A helical minibinder and its mutants against an IS110-like transposase domain

The starting design was a 69-residue minibinder that laid two helices against its target, an IS110-like transposase N-terminal domain-containing protein from Alphaproteobacteria.

Starting design: NPAIEELRSALRFLARQFRRFLAFMRRRARRHPGDREFVRELVELQRAFVEEMARAIREEIARLEREAQ

Target: MEHYIGIDVSMKKTAISIRQNGKRIWRGKCVSDPQLLAAVIRKRAPHVRRVVFETGPLSVWFYHALTAEGLPVICINARHAKAALDMAANKTDANDADGLAHLAEVGFYREVRVKGFDSC

The two are predicted to dock like this:
Amino acid sequence: MEHYIGIDVSMKKTAISIRQNGKRIWRGKCVSDPQLLAAVIRKRAPHVRRVVFETGPLSVWFYHALTAEGLPVICINARHAKAALDMAANKTDANDADGLAHLAEVGFYREVRVKGFDSC
Amino acid sequence: NPAIEELRSALRFLARQFRRFLAFMRRRARRHPGDREFVRELVELQRAFVEEMARAIREEIARLEREAQ
Repeated sequence: MEHYIGIDVSMKKTAISIRQNGKRIWRGKCVSDPQLLAAVIRKRAPHVRRVVFETGPLSVWFYHALTAEGLPVICINARHAKAALDMAANKTDANDADGLAHLAEVGFYREVRVKGFDSC
Repeated sequence: NPAIEELRSALRFLARQFRRFLAFMRRRARRHPGDREFVRELVELQRAFVEEMARAIREEIARLEREAQ
């Protein structure tokens, strides 16, 4: 059964939510490092169909690094005001990841095209 | 002050991640010379995002330092 993943990238920590069959089956956090994040995803969601995250200050890095790890990552535009101060004071990263995973599962999102190296 | 130190830690984190991104993209450009212009576009885009965030963080640190005086 396919896994749908939402990630909420913050300073230092990234919240992760994994959904399968309309249910959240796992939620956690890891250091905001795309290589470590990819390892967590592969361990917890071996049948990943989609990984969704919002645009943010490290979006190009995370998109290309996760894509290089073979993950089907999609970046979406949440019309986020530049709110570095909100990120420093944020309180609910886990809930945002749950919402992103749900959007990924139901296909309800506006994808931002992050240019890739795809020419295969 | 814990709030200021957290913001300074965020600046160090951004700088470290951007350096890792640069190394990643430089390896791509060396292995695939035909991608050099595209790599430069991506680096400039990522730089703009990081610099915008860093500027906002520095402004907040300065604000908090003034309040502590």

All structures and outcomes described here were computed by a predictive model, and none was tested experimentally.

Along the binder's first helix, A10, F13 and L14 met the target loops around M11 and L58. Binder residues Q17, R20, F21 and F24 gathered around target W61, while the binder's M25 and R28 reached target F117. The second helix ran back alongside, placing binder F38 and E41 near target K115, binder L42 and Q46 against target V60, and binder F49 and M53 on target P57. Each mutant was made from and compared with the template, meaning the best design up to that point. Mutations always refer to binder positions.

1. R20F was predicted to be highly damaging. In the template, this first-helix arginine formed a salt bridge with target D33, hydrogen-bonded to target Q35 and rested against target W61. Phenylalanine can make neither polar interaction and may have been a poor neighbor for the aspartate, but the mutant could not be placed reliably, so the cause remained uncertain.

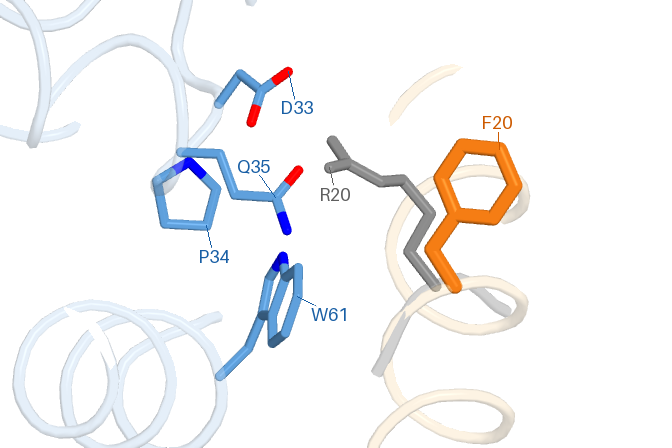
R20F overlaid on the template's pose, with the old side chain in gray, the new one in orange and target D33, P34, Q35 and W61 in blue. The close-ups each come from a single predicted structure, whose polar contacts are dashed; some don't hold up in repeat predictions, and the text doesn't count them.

2. F21A was predicted to destabilize the complex severely. The phenylalanine, midway along the first helix, had lain against target V60 and W61, and with alanine no dependable binding arrangement emerged. A methyl group probably covered too little of this hydrophobic patch.

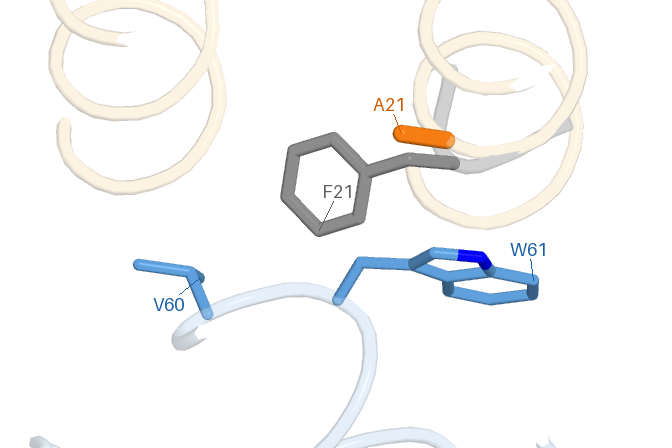
F21A superimposed on the template's pose, beside target V60 and W61.

3. With M53E, the design was expected to be a much weaker binder. This second-helix methionine had touched target P57 and A84, both nonpolar. The mutant's position on the target was uncertain, plausibly because a carboxylate is costly to bury against residues that cannot balance its charge.

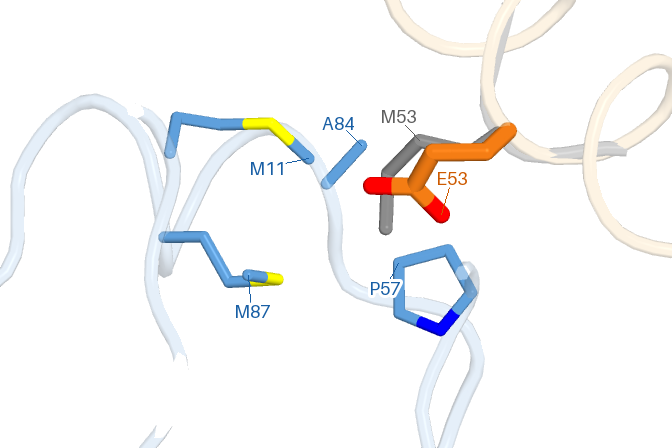
M53E laid onto the template's pose, with target M11, P57, A84 and M87.

4. F13L/M53I was predicted to diminish binding sharply. Binder F13 had nestled among target M11, S32 and L58, while binder M53 met target P57 and A84. Both replacements were still hydrophobic, yet no convincing complex formed, which suggested that shape mattered too. Neither mutation could be blamed individually.

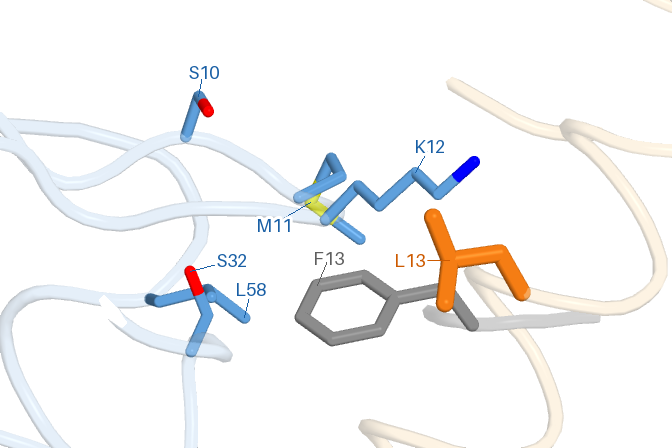
F13L among target S10, M11, K12, S32 and L58.

5. The pair R20E/F21D was predicted to be very harmful. In the template's arrangement, the glutamate would have faced target D33, the arginine's former salt-bridge partner, and the aspartate would have replaced a ring lying on target V60 and W61. Charge repulsion and lost hydrophobic cover could each explain why the mutant found no clear seat.

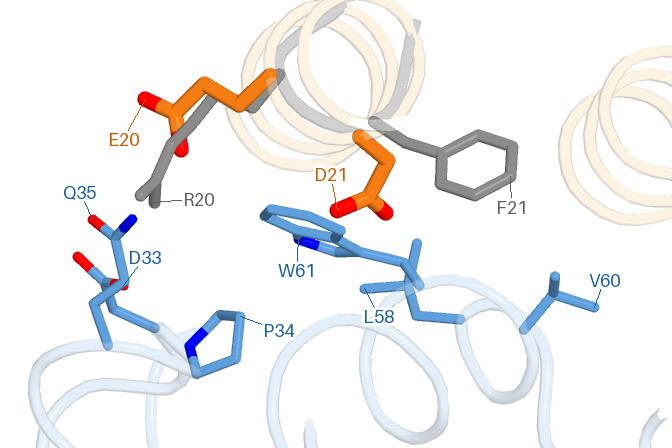
R20E/F21D overlaid on the template's pose, near target D33, Q35, V60 and W61.

6. F21M/R28L was expected to give a far weaker binder, so the starting design remained the template. The mutations removed the aromatic ring beside target V60 and W61 and shortened the side chain that had reached target F117. A flexible methionine may substitute poorly for a flat ring, but the mutant had no trustworthy placement and the two effects could not be separated.

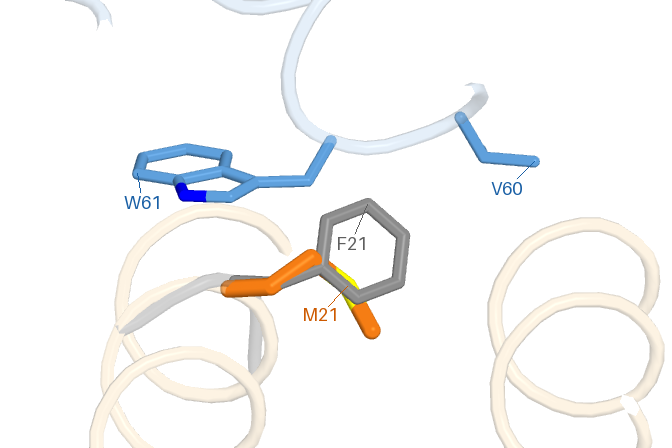
F21M superimposed on the template's pose, next to target V60 and W61.

7. M53Y was predicted to be advantageous, and this mutant became the template. Tyrosine kept the methionine's contact with target P57 and gave up the one with target A84. Aromatic rings often stack well on proline, so a better fit there was a reasonable inference. Unlike the glutamate tried earlier, tyrosine offered a broad, uncharged face.

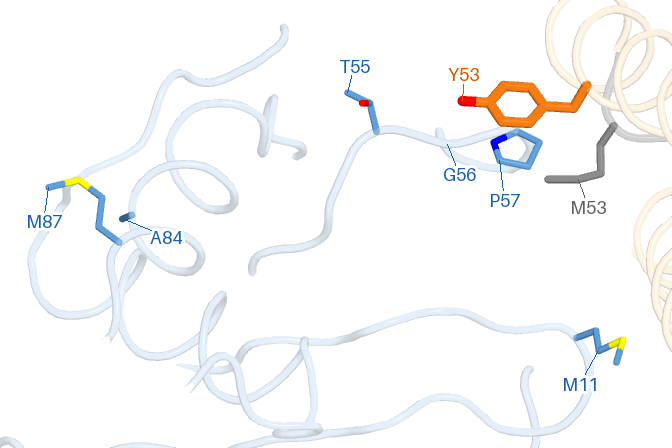
M53Y with target M11, T55, G56, P57, A84 and M87.

8. R28M/E41T was predicted to destabilize the complex greatly and was set aside. Binder R28 had leaned on target F117, and binder E41, on the second helix, had formed a salt bridge with target K115. The mutant could not be positioned with confidence. Its hold on that target loop may have loosened through either mutation or both.

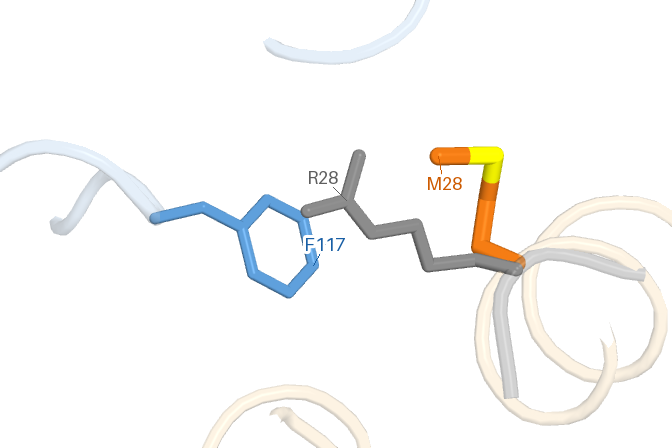
R28M laid onto the template's pose, beside target F117.

9. F49Q was predicted to boost binding and joined M53Y in the template. On the second helix, phenylalanine had touched target P57 and V60, whereas glutamine touched only the proline. The contacts did not explain the gain, although a smaller, polar side chain may have sat more comfortably beside the backbone of the target loop.

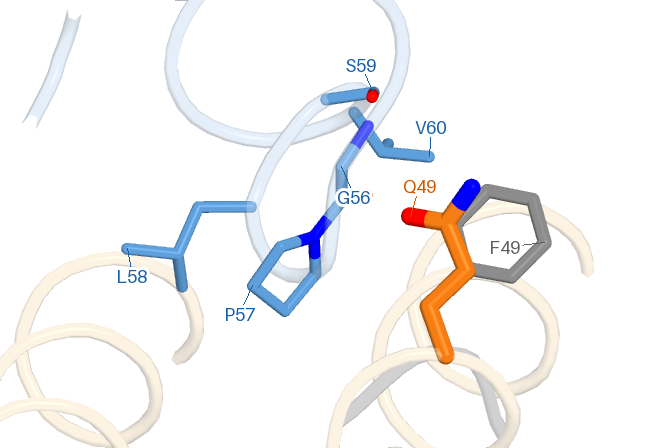
F49Q alongside target G56, P57, L58, S59 and V60.

10. R20N was predicted to be tolerated, with no clear change either way, and the template kept its arginine. Asparagine stayed against target W61 but lost the salt bridge to target D33. That bridge therefore seemed dispensable in this template. The earlier harm from R20F may have reflected a bulky, nonpolar ring at a partly polar site, or a less forgiving starting design.

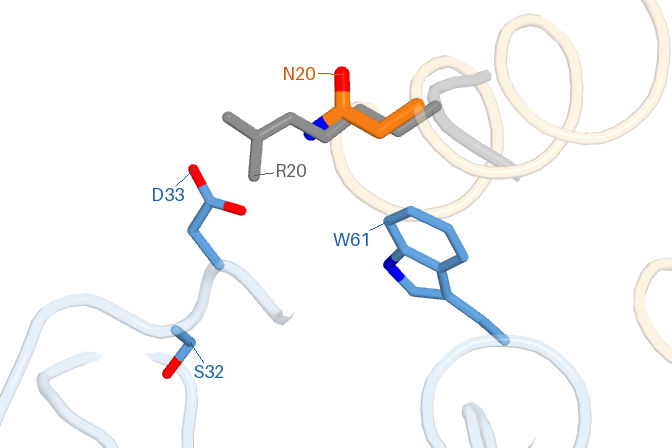
R20N near target S32, D33 and W61.

11. F21P was predicted to be severely damaging. It removed the ring that lay on target V60 and W61, and no reliable complex was obtained. Proline also lacks the backbone amide hydrogen that a helix needs, so it probably disturbed the first helix in the middle of its binding face.

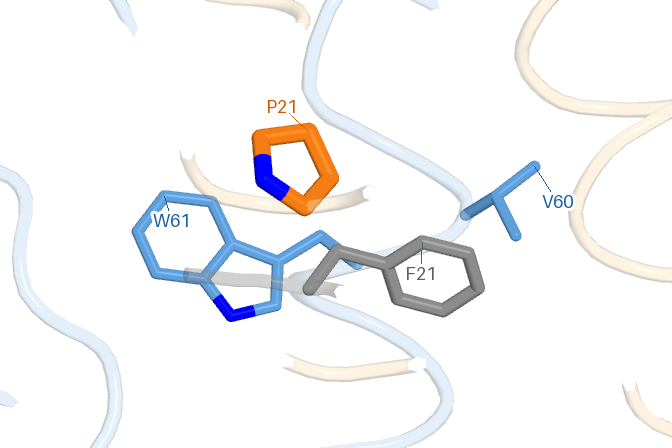
F21P opposite target V60 and W61.

12. F38L/I57L was predicted to stabilize the complex, and both second-helix mutations entered the template. Leucine at binder position 38 retained the contacts with target K115 and F117 but not G116, and binder E41 now lay against target K115 as well as pairing with its charge. Binder position 57 had no persistent contact with the target before or after. A snugger fit to the loop or leucine's greater preference for helices could have contributed, but neither mutation was tested alone.

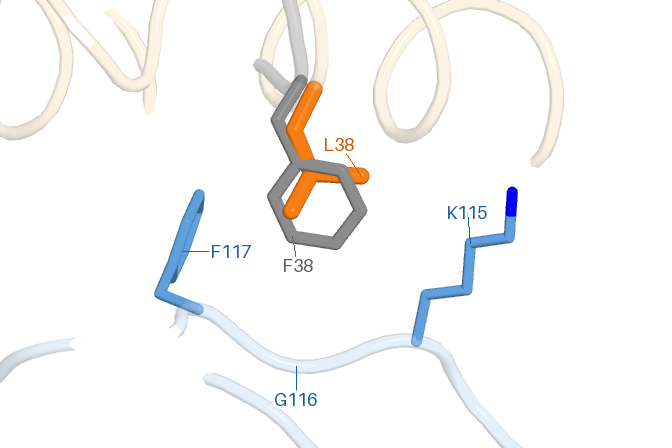
F38L beside target K115, G116 and F117.

13. E41I was predicted to diminish binding, and the glutamate stayed. Isoleucine made no lasting contact with the target, so both the salt bridge and the packing against target K115 disappeared. Binder L45 also lost touch with target V60. The lysine apparently favored an acidic partner long enough to reach it.

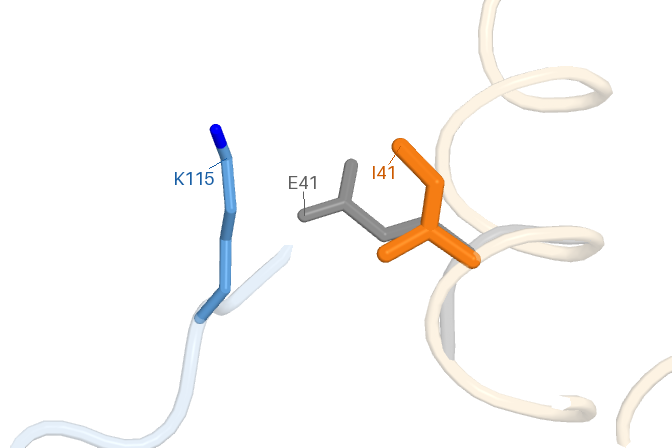
E41I with target K115.

14. The L38D/Q46K mutant was expected to be a far weaker binder than the template. Binder L38 had rested on target K115 and F117, while binder Q46 had hydrogen-bonded to the backbone of target P57, V60 and W61. With charges at both sites, the binder had no well-defined placement. Aspartate offers little nonpolar surface, and lysine cannot both donate and accept hydrogen bonds as an amide does, so either could have been responsible.

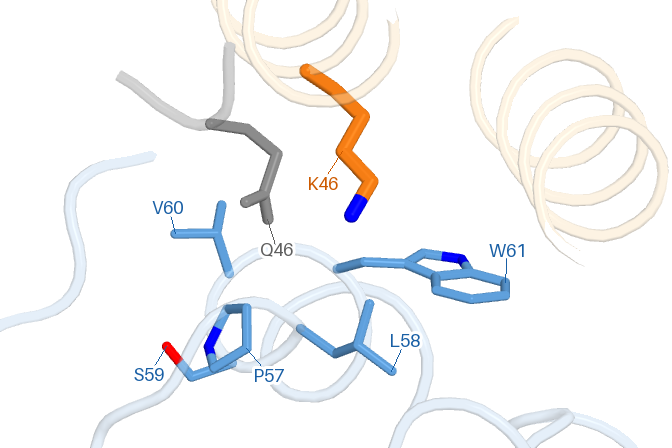
Q46K beside target P57, L58, S59, V60 and W61.

15. F21A, now made in the current template, was predicted to be harmful and was not kept. Alanine still touched target W61 but no longer reached target V60. Its neighbors shifted too: binder F13 left target S32 and L58 for K12, and binder Q17 traded its hydrogen bond to target W61 for one to the backbone of target S32, while settling against the tryptophan. The penalty was smaller than in the starting design, perhaps because the accumulated mutations helped hold the binder in place.

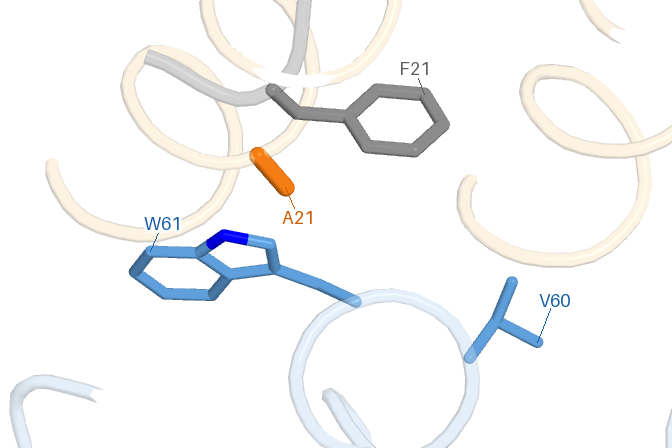
F21A next to target V60 and W61.

16. Q46F was predicted to be highly damaging. The ring lay against target L58, V60 and W61 but could not reproduce the glutamine's hydrogen bonds to the target backbone. Binder L14 also came away from target P57 and L58, and binder L42 replaced E41 in packing against target K115. Hydrophobic bulk seemed a poor exchange for well-placed polar bonds.

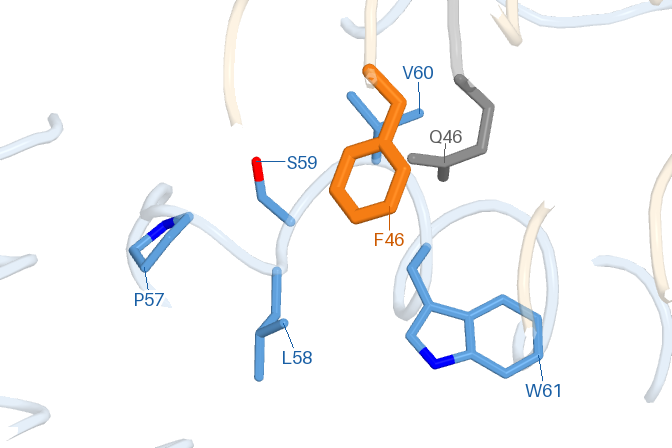
Q46F among target P57, L58, S59, V60 and W61.

The best design of the series carried F38L/F49Q/M53Y/I57L. It was expected to be a much stronger binder than the starting design, and its interface was predicted with confidence.

Final design: NPAIEELRSALRFLARQFRRFLAFMRRRARRHPGDRELVRELVELQRAQVEEYARALREEIARLEREAQ

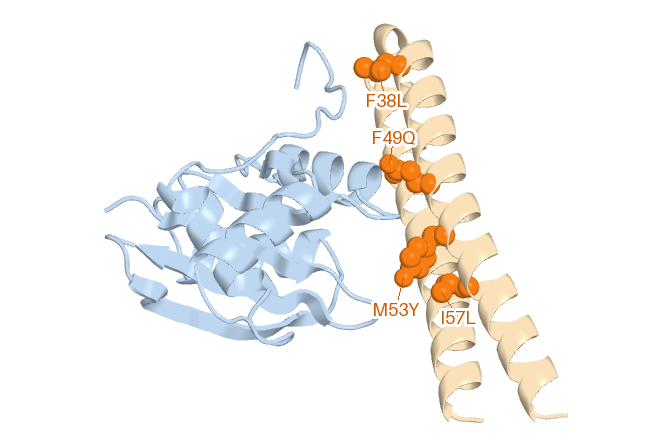
The whole final complex, with the target in pale blue, the binder in pale orange and the side chains that differ from the start as orange spheres.

Overall, the predictions favored a binder that covered the target's hydrophobic stretch from P57 to W61 while satisfying its backbone. The clearest preferences were for a large aromatic side chain at binder position 21, against target V60 and W61, and a hydrogen-bonding glutamine at binder position 46. Beside target P57, tyrosine was preferred at binder position 53 and glutamine at 49. At the target's K115 to F117 loop, the predictions favored glutamate at binder position 41 and leucine at 38, the latter tested only together with I57L. Binder position 20 accepted either arginine or the polar, neutral asparagine. Binder F13, L14, Q17, F24, M25, R28 and L42 supplied much of the remaining interface, although none was varied alone.

The predictions argued against alanine or proline at binder position 21, a negative charge at 53, and hydrophobic replacements for the polar residues at 20, 41 and 46. They favored matching each side chain to the chemistry opposite it over simply adding nonpolar surface.